Scientist: The target is vibriobactin-specific isochorismatase from Bacilli: MIWLDKTRYSAFAGTNLAILLKERNIEEVHLVGVCTDICILHTAVDAYNLGISTVIYANAVASFDAAGHDWALRHFEHTLGATVVK

The starting nanobody, numbered sequentially along its chain, is: QVQLQESGGGLVQAGGSLRLSCAASGRTSSIDAMGWFRQAPGKEREFVAAILWREGISYDADSVKGRFAISRDNAKNTVYLQMNSLKPEDTAVYYCAALVLYYSGGELKSYKYWGQGTQVTVSS

Co-folded model of the target and the binder:
């Protein structure tokens, strides 16, 4: 298990995550955590911009904002081309 | 598996201040975010403020910006809501909430837990 200390919403921002993924020839990431419409969203957007495929587990993400959560899940699938698993 | 206990509610005059606390117990190592909601009589439960537990980044509703501040004490597994410049419109039951991830049935799943609520009444 690799620990990354992030201080921004995206797991990529200010970390060596992109470098680690490239070194391991990883082209798909699987996202779990909170909040769906904040950290998960910002991480998924960064992955998209880096050409890394994403899988979102709908039952393993959550938000305090139900509308933001639902919007983010649709955004992942329809705009980012991510796979959303129920 | 996570229990939340609010405290610090009560009666306060308009323009006054109040500090709410919410102590988490149980499987607290799984907490990823904590926050506050409120519900006034006849209204739906409304988001107030939240903090990302590990990152320490907070965000709040527009209706309370500049007046309320959320903070946390990781060592005590406690989140606070400092409420300043209180208005009668802030009168509500305030609920603590937590977002957690842990394994259930062999899968990692997310859960939302609620406290019992604490009454805040702001008199004019």
């Amino acid at each position: 298990m690799i620990w990354l200390d992030k201080t921004r919403y995206s797991a990529f921002a200010g970390t060596n995550l992109a470098i680690l993924l490239k070194e391991r020839n990883i082209e798909e990431v699987h996202l779990v955590g909170v909040c769906t419409d904040i950290c998960i969203l910002h991480t998924a957007v960064d992955a998209y911009n880096l050409g890394i495929s994403t899988v979102i587990y709908a039952n393993a993400v959550a938000s305090f904002d139900a509308a933001g959560h639902d919007w983010a899940l649709r955004h992942f699938e329809h705009t980012l081309g991510a796979t959303v698993v129920k | 598996q996570v229990q939340l206990q609010e405290s610090g509610g009560g009666l306060v005059q308009a323009g006054g201040s109040l500090r709410l606390s919410c102590a988490a117990s149980g499987r607290t190592s799984s907490i990823d975010a904590m926050g506050w909601f409120r519900q006034a009589p006849g209204k739906e439960r409304e988001f107030v403020a939240a903090i990302l537990w590990r990152e320490g980044i907070s965000y709040d509703a527009d209706s309370v910006k500049g007046r309320f501040a959320i903070s946390r004490d990781n060592a005590k597994n406690t989140v606070y809501l400092q409420m300043n410049s209180l208005k009668p419109e802030d009168t509500a039951v305030y609920y603590c909430a937590a977002l957690v991830l842990y394994y259930s049935g062999g899968e990692l799943k997310s859960y939302k837990y609620w406290g019992q609520g604490t009454q805040v009444t702001v008199s004019s």

Colleague: All structures and effects on binding here are computational predictions, not measurements.

Scientist: Where does the binder's Leu99 to Val mutant land relative to the start?

Colleague: Far below it in predicted binding. Leu99, in CDR3, touches target Val34, Ala62, Ser63 and Phe64, whereas the mutant has no reliable pose. Valine is probably too short to span that patch.

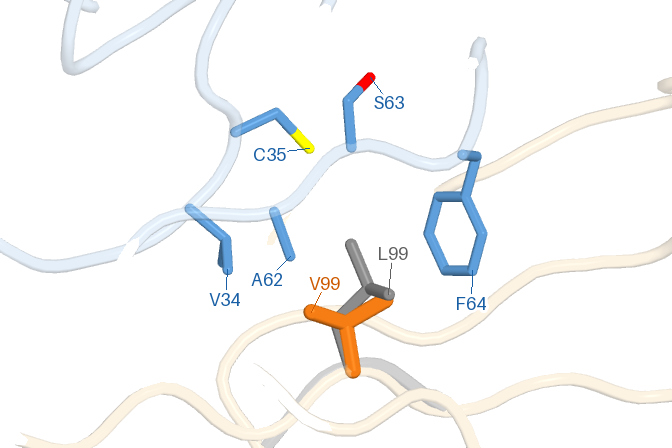
Leu99 to Val on the earlier pose near target Val34 and Phe64, with the old side chain gray, the new orange and target residues blue. These views use one predicted model apiece and draw its polar contacts as dashes; the text goes by what most predictions agree on, which may be fewer bonds.

Scientist: Does Ser110 to Ala, in CDR3, make a weaker binder?

Colleague: A far stronger one, the predictions say, and it becomes the working design. Alanine loses serine's side-chain hydrogen bonds to the backbone of target Asn59 and Val61, but keeps the backbone-to-backbone bond with Asn59 and the packing against Ala60 and Val61. Perhaps the hydroxyl's bonds do not repay the cost of burying it.

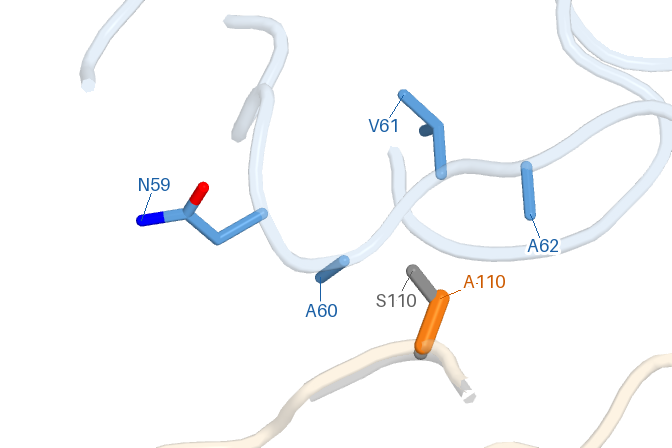
Ser110 to Ala beside target Asn59, Ala60 and Val61.

Scientist: How do Ala98 to Gly and Ala110 to Lys affect the bound state?

Colleague: It is predicted to be greatly destabilised, with no dependable pose. Ala98 only grazes target Phe64, while Ala110 sits against target Ala60 and Val61. Lysine may crowd that loop, or glycine may loosen CDR3.

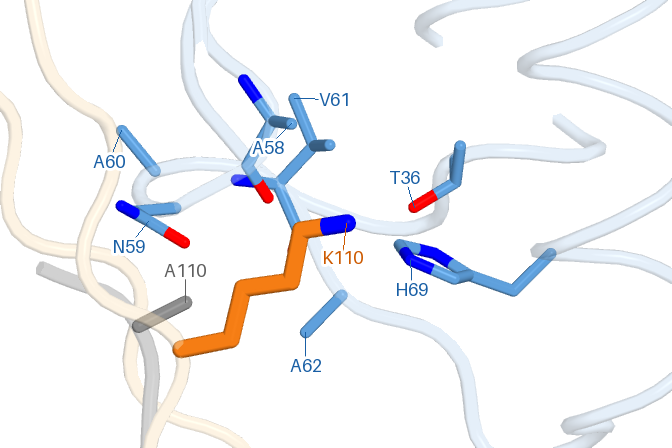
Ala110 to Lys on the earlier pose, near target Asn59, Ala60 and Val61.

Scientist: Will Asp32 to Glu in CDR1, with Ala50 to Val in CDR2, engage the target more strongly?

Colleague: No, much less strongly, as modelled. They still touch target Val34 and Phe64 respectively, but other contacts shift. Binder Ala33 loses target Phe64 while Lys112 gains it, Leu52 loses target Tyr9, and Leu101 trades target Gly33 for Ala60. The added bulk may unseat the binder.

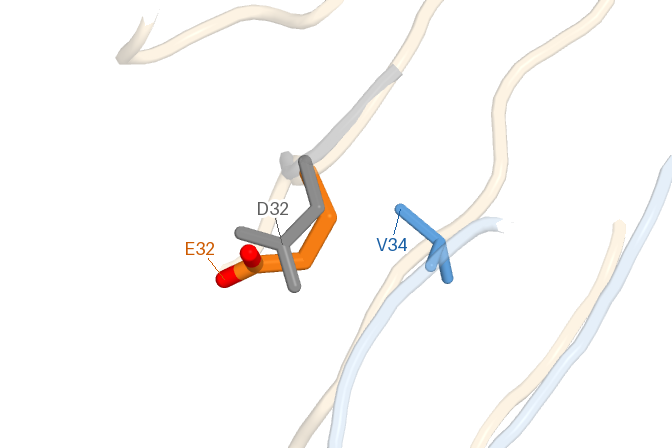
Asp32 to Glu beside target Val34.

Scientist: What do Ala33 to Gln, Leu101 to Pro and Ala110 back to Ser do to binding strength?

Colleague: Predicted strength drops sharply, and no convincing complex forms. Glutamine may not fit where Ala33 meets target Phe64, and proline may distort CDR3 where Leu101 meets target Val32 and Gly33. Serine also reverses a favourable substitution.

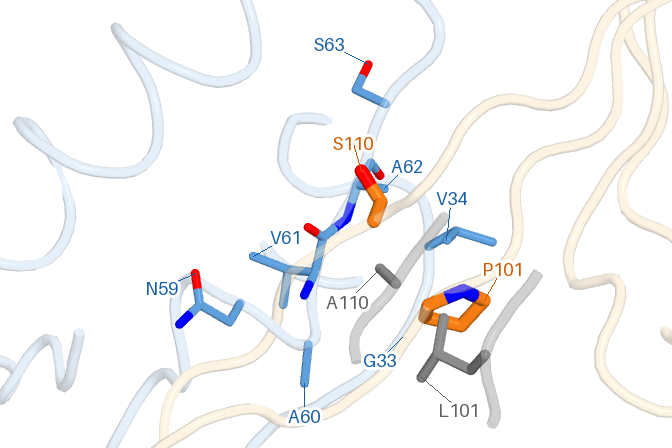
Ala110 to Ser and Leu101 to Pro on the earlier pose, near target Gly33 and Ala60.

Scientist: Where does a CDR3 mutant with Ala97 to Arg, Leu101 to Val and Leu108 to Met land?

Colleague: Above the working design in the predictions, so all three carry forward. Position 97 still touches target Phe64, and 108 target Val32. Val101 keeps target Gly33 but releases Val32, and binder Lys112 gains target Ala62. No single substitution can take the credit.

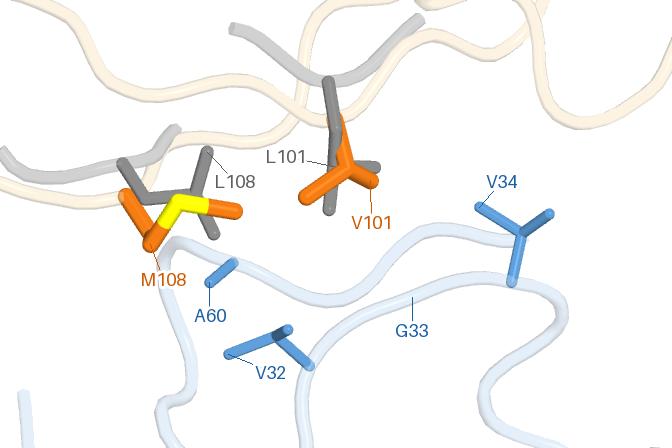
Leu101 to Val and Leu108 to Met beside target Val32 and Gly33.

Scientist: Do Arg97 to Tyr and Leu99 to Pro weaken the binder?

Colleague: Yes, it is predicted to be far weaker, with no trustworthy pose. Both original residues rest on target Phe64. Proline probably sacrifices leucine's broad contact, though tyrosine could also interfere.

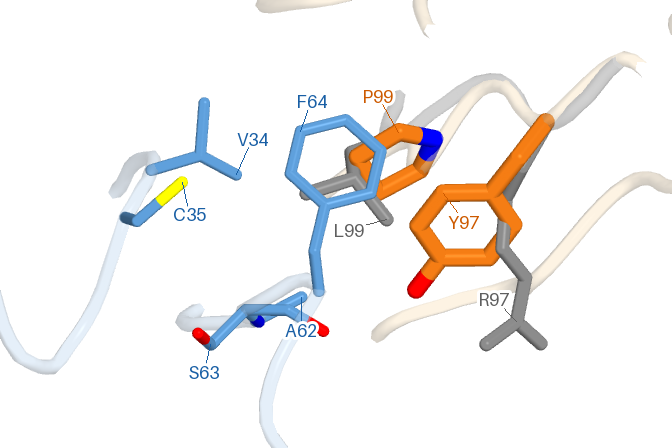
Leu99 to Pro and Arg97 to Tyr on the earlier pose, near target Val34 and Phe64.

Scientist: How would you characterise the bound state with Ala33 to Val, Tyr59 to Leu and Arg97 to Met?

Colleague: Heavily destabilised in the modelling, which cannot place the binder reliably. Ala33 and Arg97 both meet target Phe64, and Tyr59, in CDR2, covers target Ile38. Crowding at the first site or lost reach at the second could be responsible.

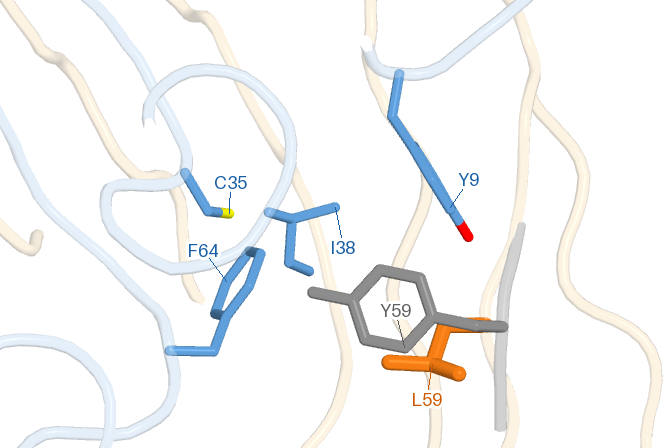
Tyr59 to Leu on the earlier pose, near target Ile38.

Scientist: Will Asp32 to Asn, Tyr59 to Gly and Ala110 to Ile tighten the grip?

Colleague: No, the expected grip is far looser, and the pose uncertain. Asparagine removes a charge beside target Val34, glycine deletes the ring lying on target Ile38, and isoleucine may be too bulky against target Ala60 and Val61.

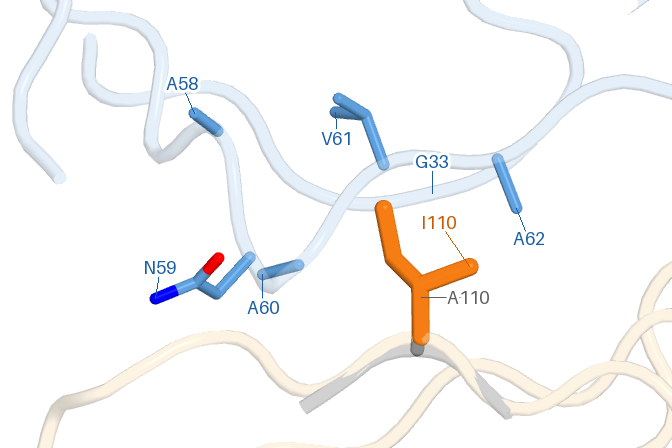
Ala110 to Ile on the earlier pose, near target Ala60 and Val61.

Scientist: What is the impact of Ile57 to Leu, in CDR2?

Colleague: Predicted binding strength is about the same, so Ile57 stays. Leucine keeps target Arg8 and Tyr9 but loses Thr7, suggesting that this contact matters little.

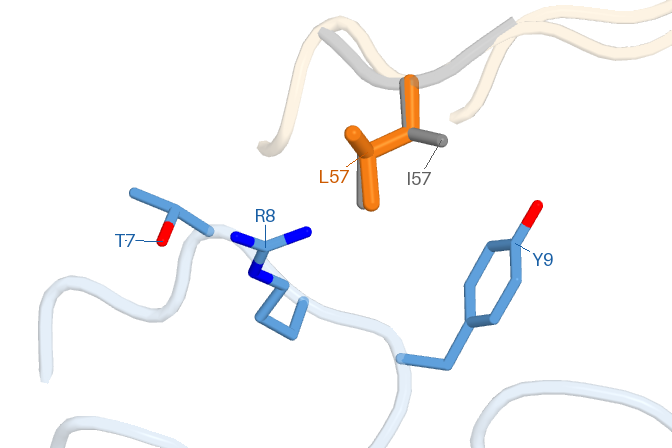
Ile57 to Leu beside target Thr7, Arg8 and Tyr9.

Scientist: Where do Met34 to Ala and Glu55 to Arg leave the binder?

Colleague: Far below the working design, as computed, without a settled pose. Glu55, in CDR2, forms a salt bridge with target Lys6, which arginine would probably repel. Met34, in CDR1, hardly reaches target Phe64, but may support the nanobody's fold.

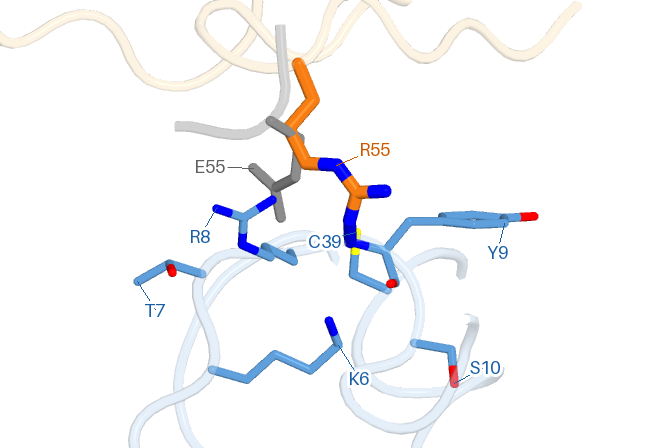
Glu55 to Arg near target Lys6.

Scientist: Do Asp32 to Phe, Val101 to Tyr and Met108 to Phe make a weaker binder?

Colleague: Yes, much weaker by prediction. Positions 32 and 108 keep target Val34 and Val32 respectively, and Tyr101 touches target Val32 as well as Gly33. These contacts do not explain the decline.

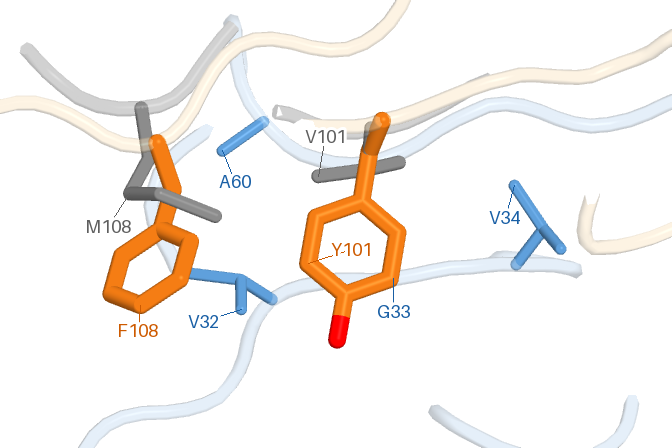
Val101 to Tyr and Met108 to Phe beside target Val32 and Gly33.

Scientist: What happens to the bound state with Asp32 to Phe and Lys112 to Tyr?

Colleague: It is modelled as far less stable, with no clear docking position. Asp32 lies against target Val34, and Lys112, in CDR3, against target Ala62. Both mutants carrying Phe32 fare badly, which casts suspicion on it without isolating it.

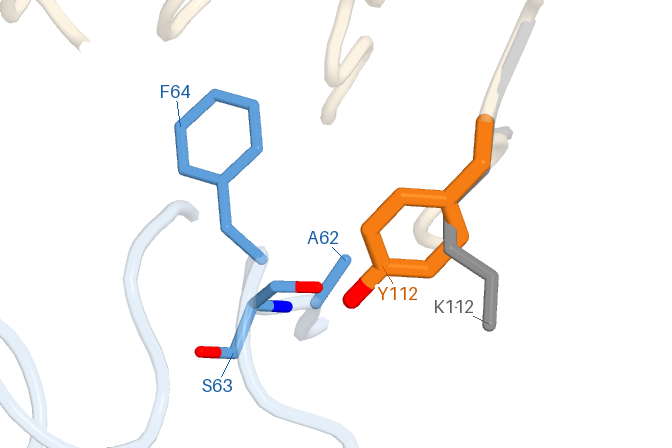
Lys112 to Tyr on the earlier pose, near target Ala62.

Scientist: Will Leu52 to Phe and Lys109 to Ser let the binder engage more strongly?

Colleague: No, predicted engagement is far weaker, and the placement unreliable. Leu52, in CDR2, leans on target Tyr9, where a rigid ring may fit poorly. Lys109 only brushes target Asn59 and Ala60, though its replacement could contribute.

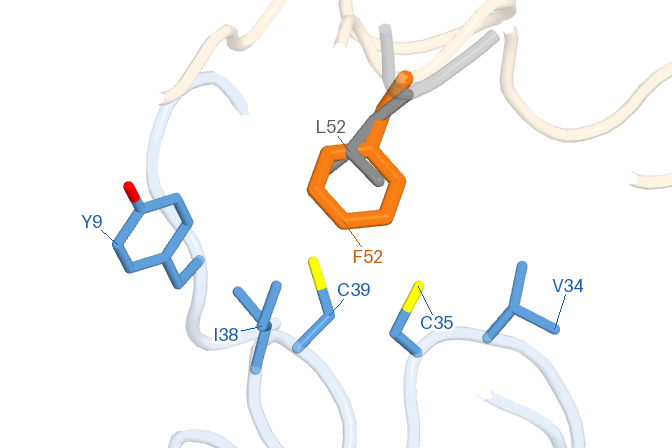
Leu52 to Phe near target Tyr9.

Scientist: What does Ile57 to Tyr do to binding strength?

Colleague: It decreases in the prediction. Tyrosine touches target Tyr9 and adds a hydrogen bond to it, but loses Thr7 and Arg8. Since leucine keeps Arg8 and holds level, packing there seems more valuable than the new bond.

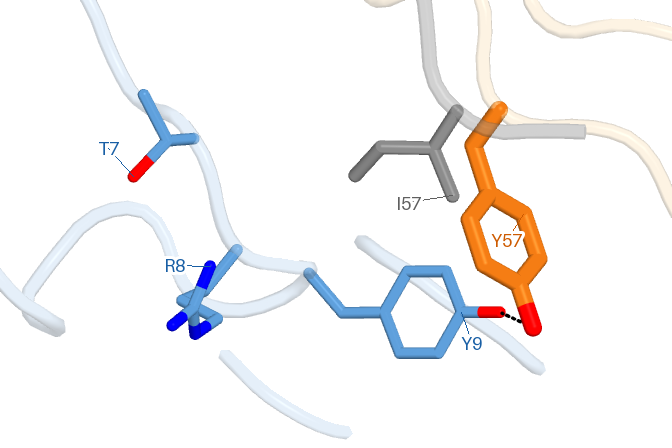
Ile57 to Tyr beside target Thr7, Arg8 and Tyr9.

Scientist: Where does the mutant with Asp32 to Arg and Met108 to Phe land?

Colleague: Above the working design in predicted binding, and both substitutions are kept. Their contacts remain target Val34 and Val32 respectively. Arginine's long stem or phenylalanine's ring may cover its valine better. This also suggests that Phe108 alone does not account for the earlier triple-aromatic result.

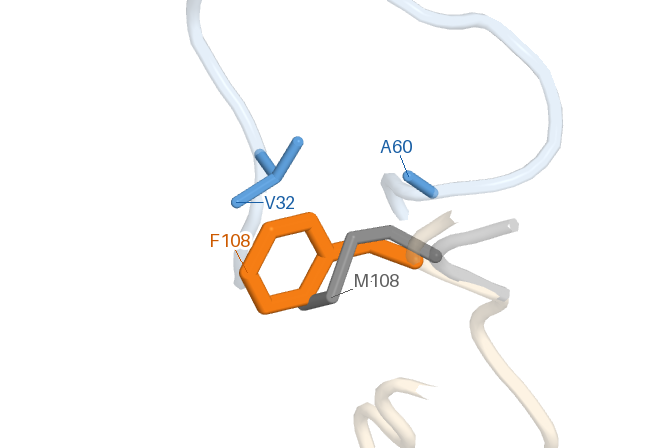
Met108 to Phe beside target Val32 and Ala60.

Scientist: Is the binder weaker with Gly35 to Ile, Glu55 to Asp and Ile57 to Tyr?

Colleague: Yes, far weaker as modelled, with no credible pose. Isoleucine adds bulk where Gly35 skims target Phe64, aspartate may fall short of target Lys6, and Tyr57 is already unfavourable alone.

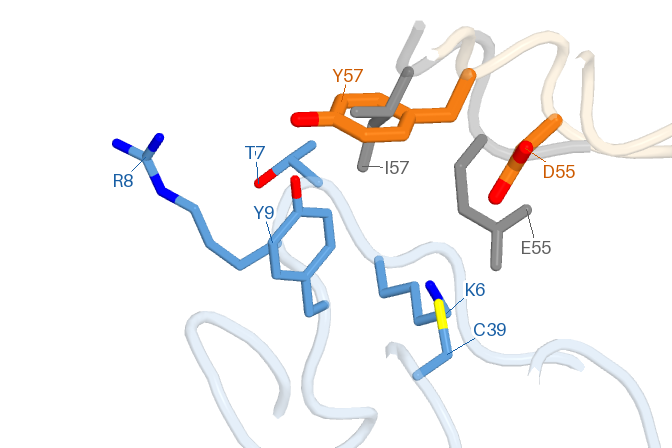
Ile57 to Tyr and Glu55 to Asp near target Lys6 and Tyr9.

Scientist: How do Glu55 to Gly, Val101 to Tyr and Phe108 to Tyr affect the bound state?

Colleague: The computed complex is strongly destabilised. Gly55 gives up the salt bridge to target Lys6, and binder Leu52 loses target Tyr9. Both tyrosines touch target Val32, and Tyr101 keeps target Gly33. The lost CDR2 contacts are a plausible cause, although Tyr101 also appears in another poor mutant.

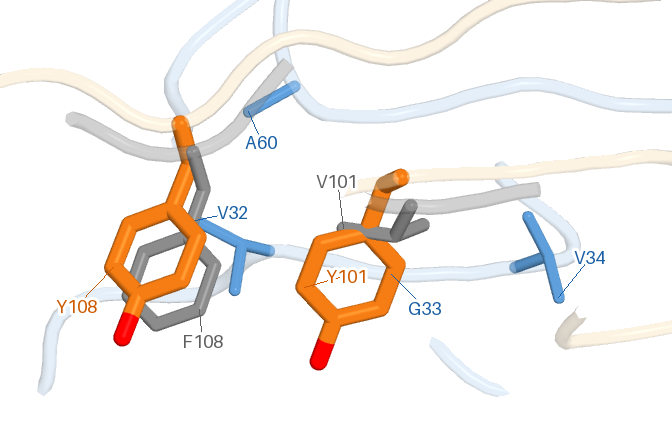
Val101 to Tyr and Phe108 to Tyr beside target Val32 and Gly33.

Scientist: Which design comes out best overall?

Colleague: The one carrying Arg32, Arg97, Val101, Phe108 and Ala110, predicted to bind far better than the start, with a confidently modelled interface: QVQLQESGGGLVQAGGSLRLSCAASGRTSSIRAMGWFRQAPGKEREFVAAILWREGISYDADSVKGRFAISRDNAKNTVYLQMNSLKPEDTAVYYCRALVVYYSGGEFKAYKYWGQGTQVTVSS

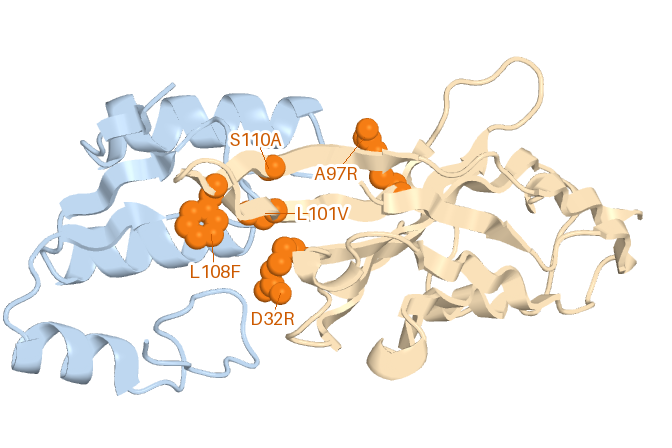
The final complex, with the target pale blue, the binder pale orange and the changed side chains as orange spheres.

Scientist: What does this target want from a binder?

Colleague: The predictions favour close, largely nonpolar packing on its loops. Target Phe64 is central, surrounded by binder Leu99, Arg97, framework Phe37 and Phe47, and small Ala33 and Ala50. Alanine suits position 110, whose backbone bonds to target Asn59. Arg32, Val101 and Phe108 cover target Val34, Gly33 and Val32 respectively, though their support, like Arg97's, comes only from combined substitutions.

In CDR2, they favour glutamate at 55 facing target Lys6, leucine at 52 on target Tyr9, isoleucine or leucine at 57 along target Arg8 and Tyr9, and tyrosine at 59 on target Ile38.

They most directly disfavour valine at 99, serine at 110 and tyrosine at 57. Less certainly, they argue against prolines at 99 or 101, extra bulk at 33, 50 or 110, aromatic rings at 32, 52 or 101, and replacing Glu55.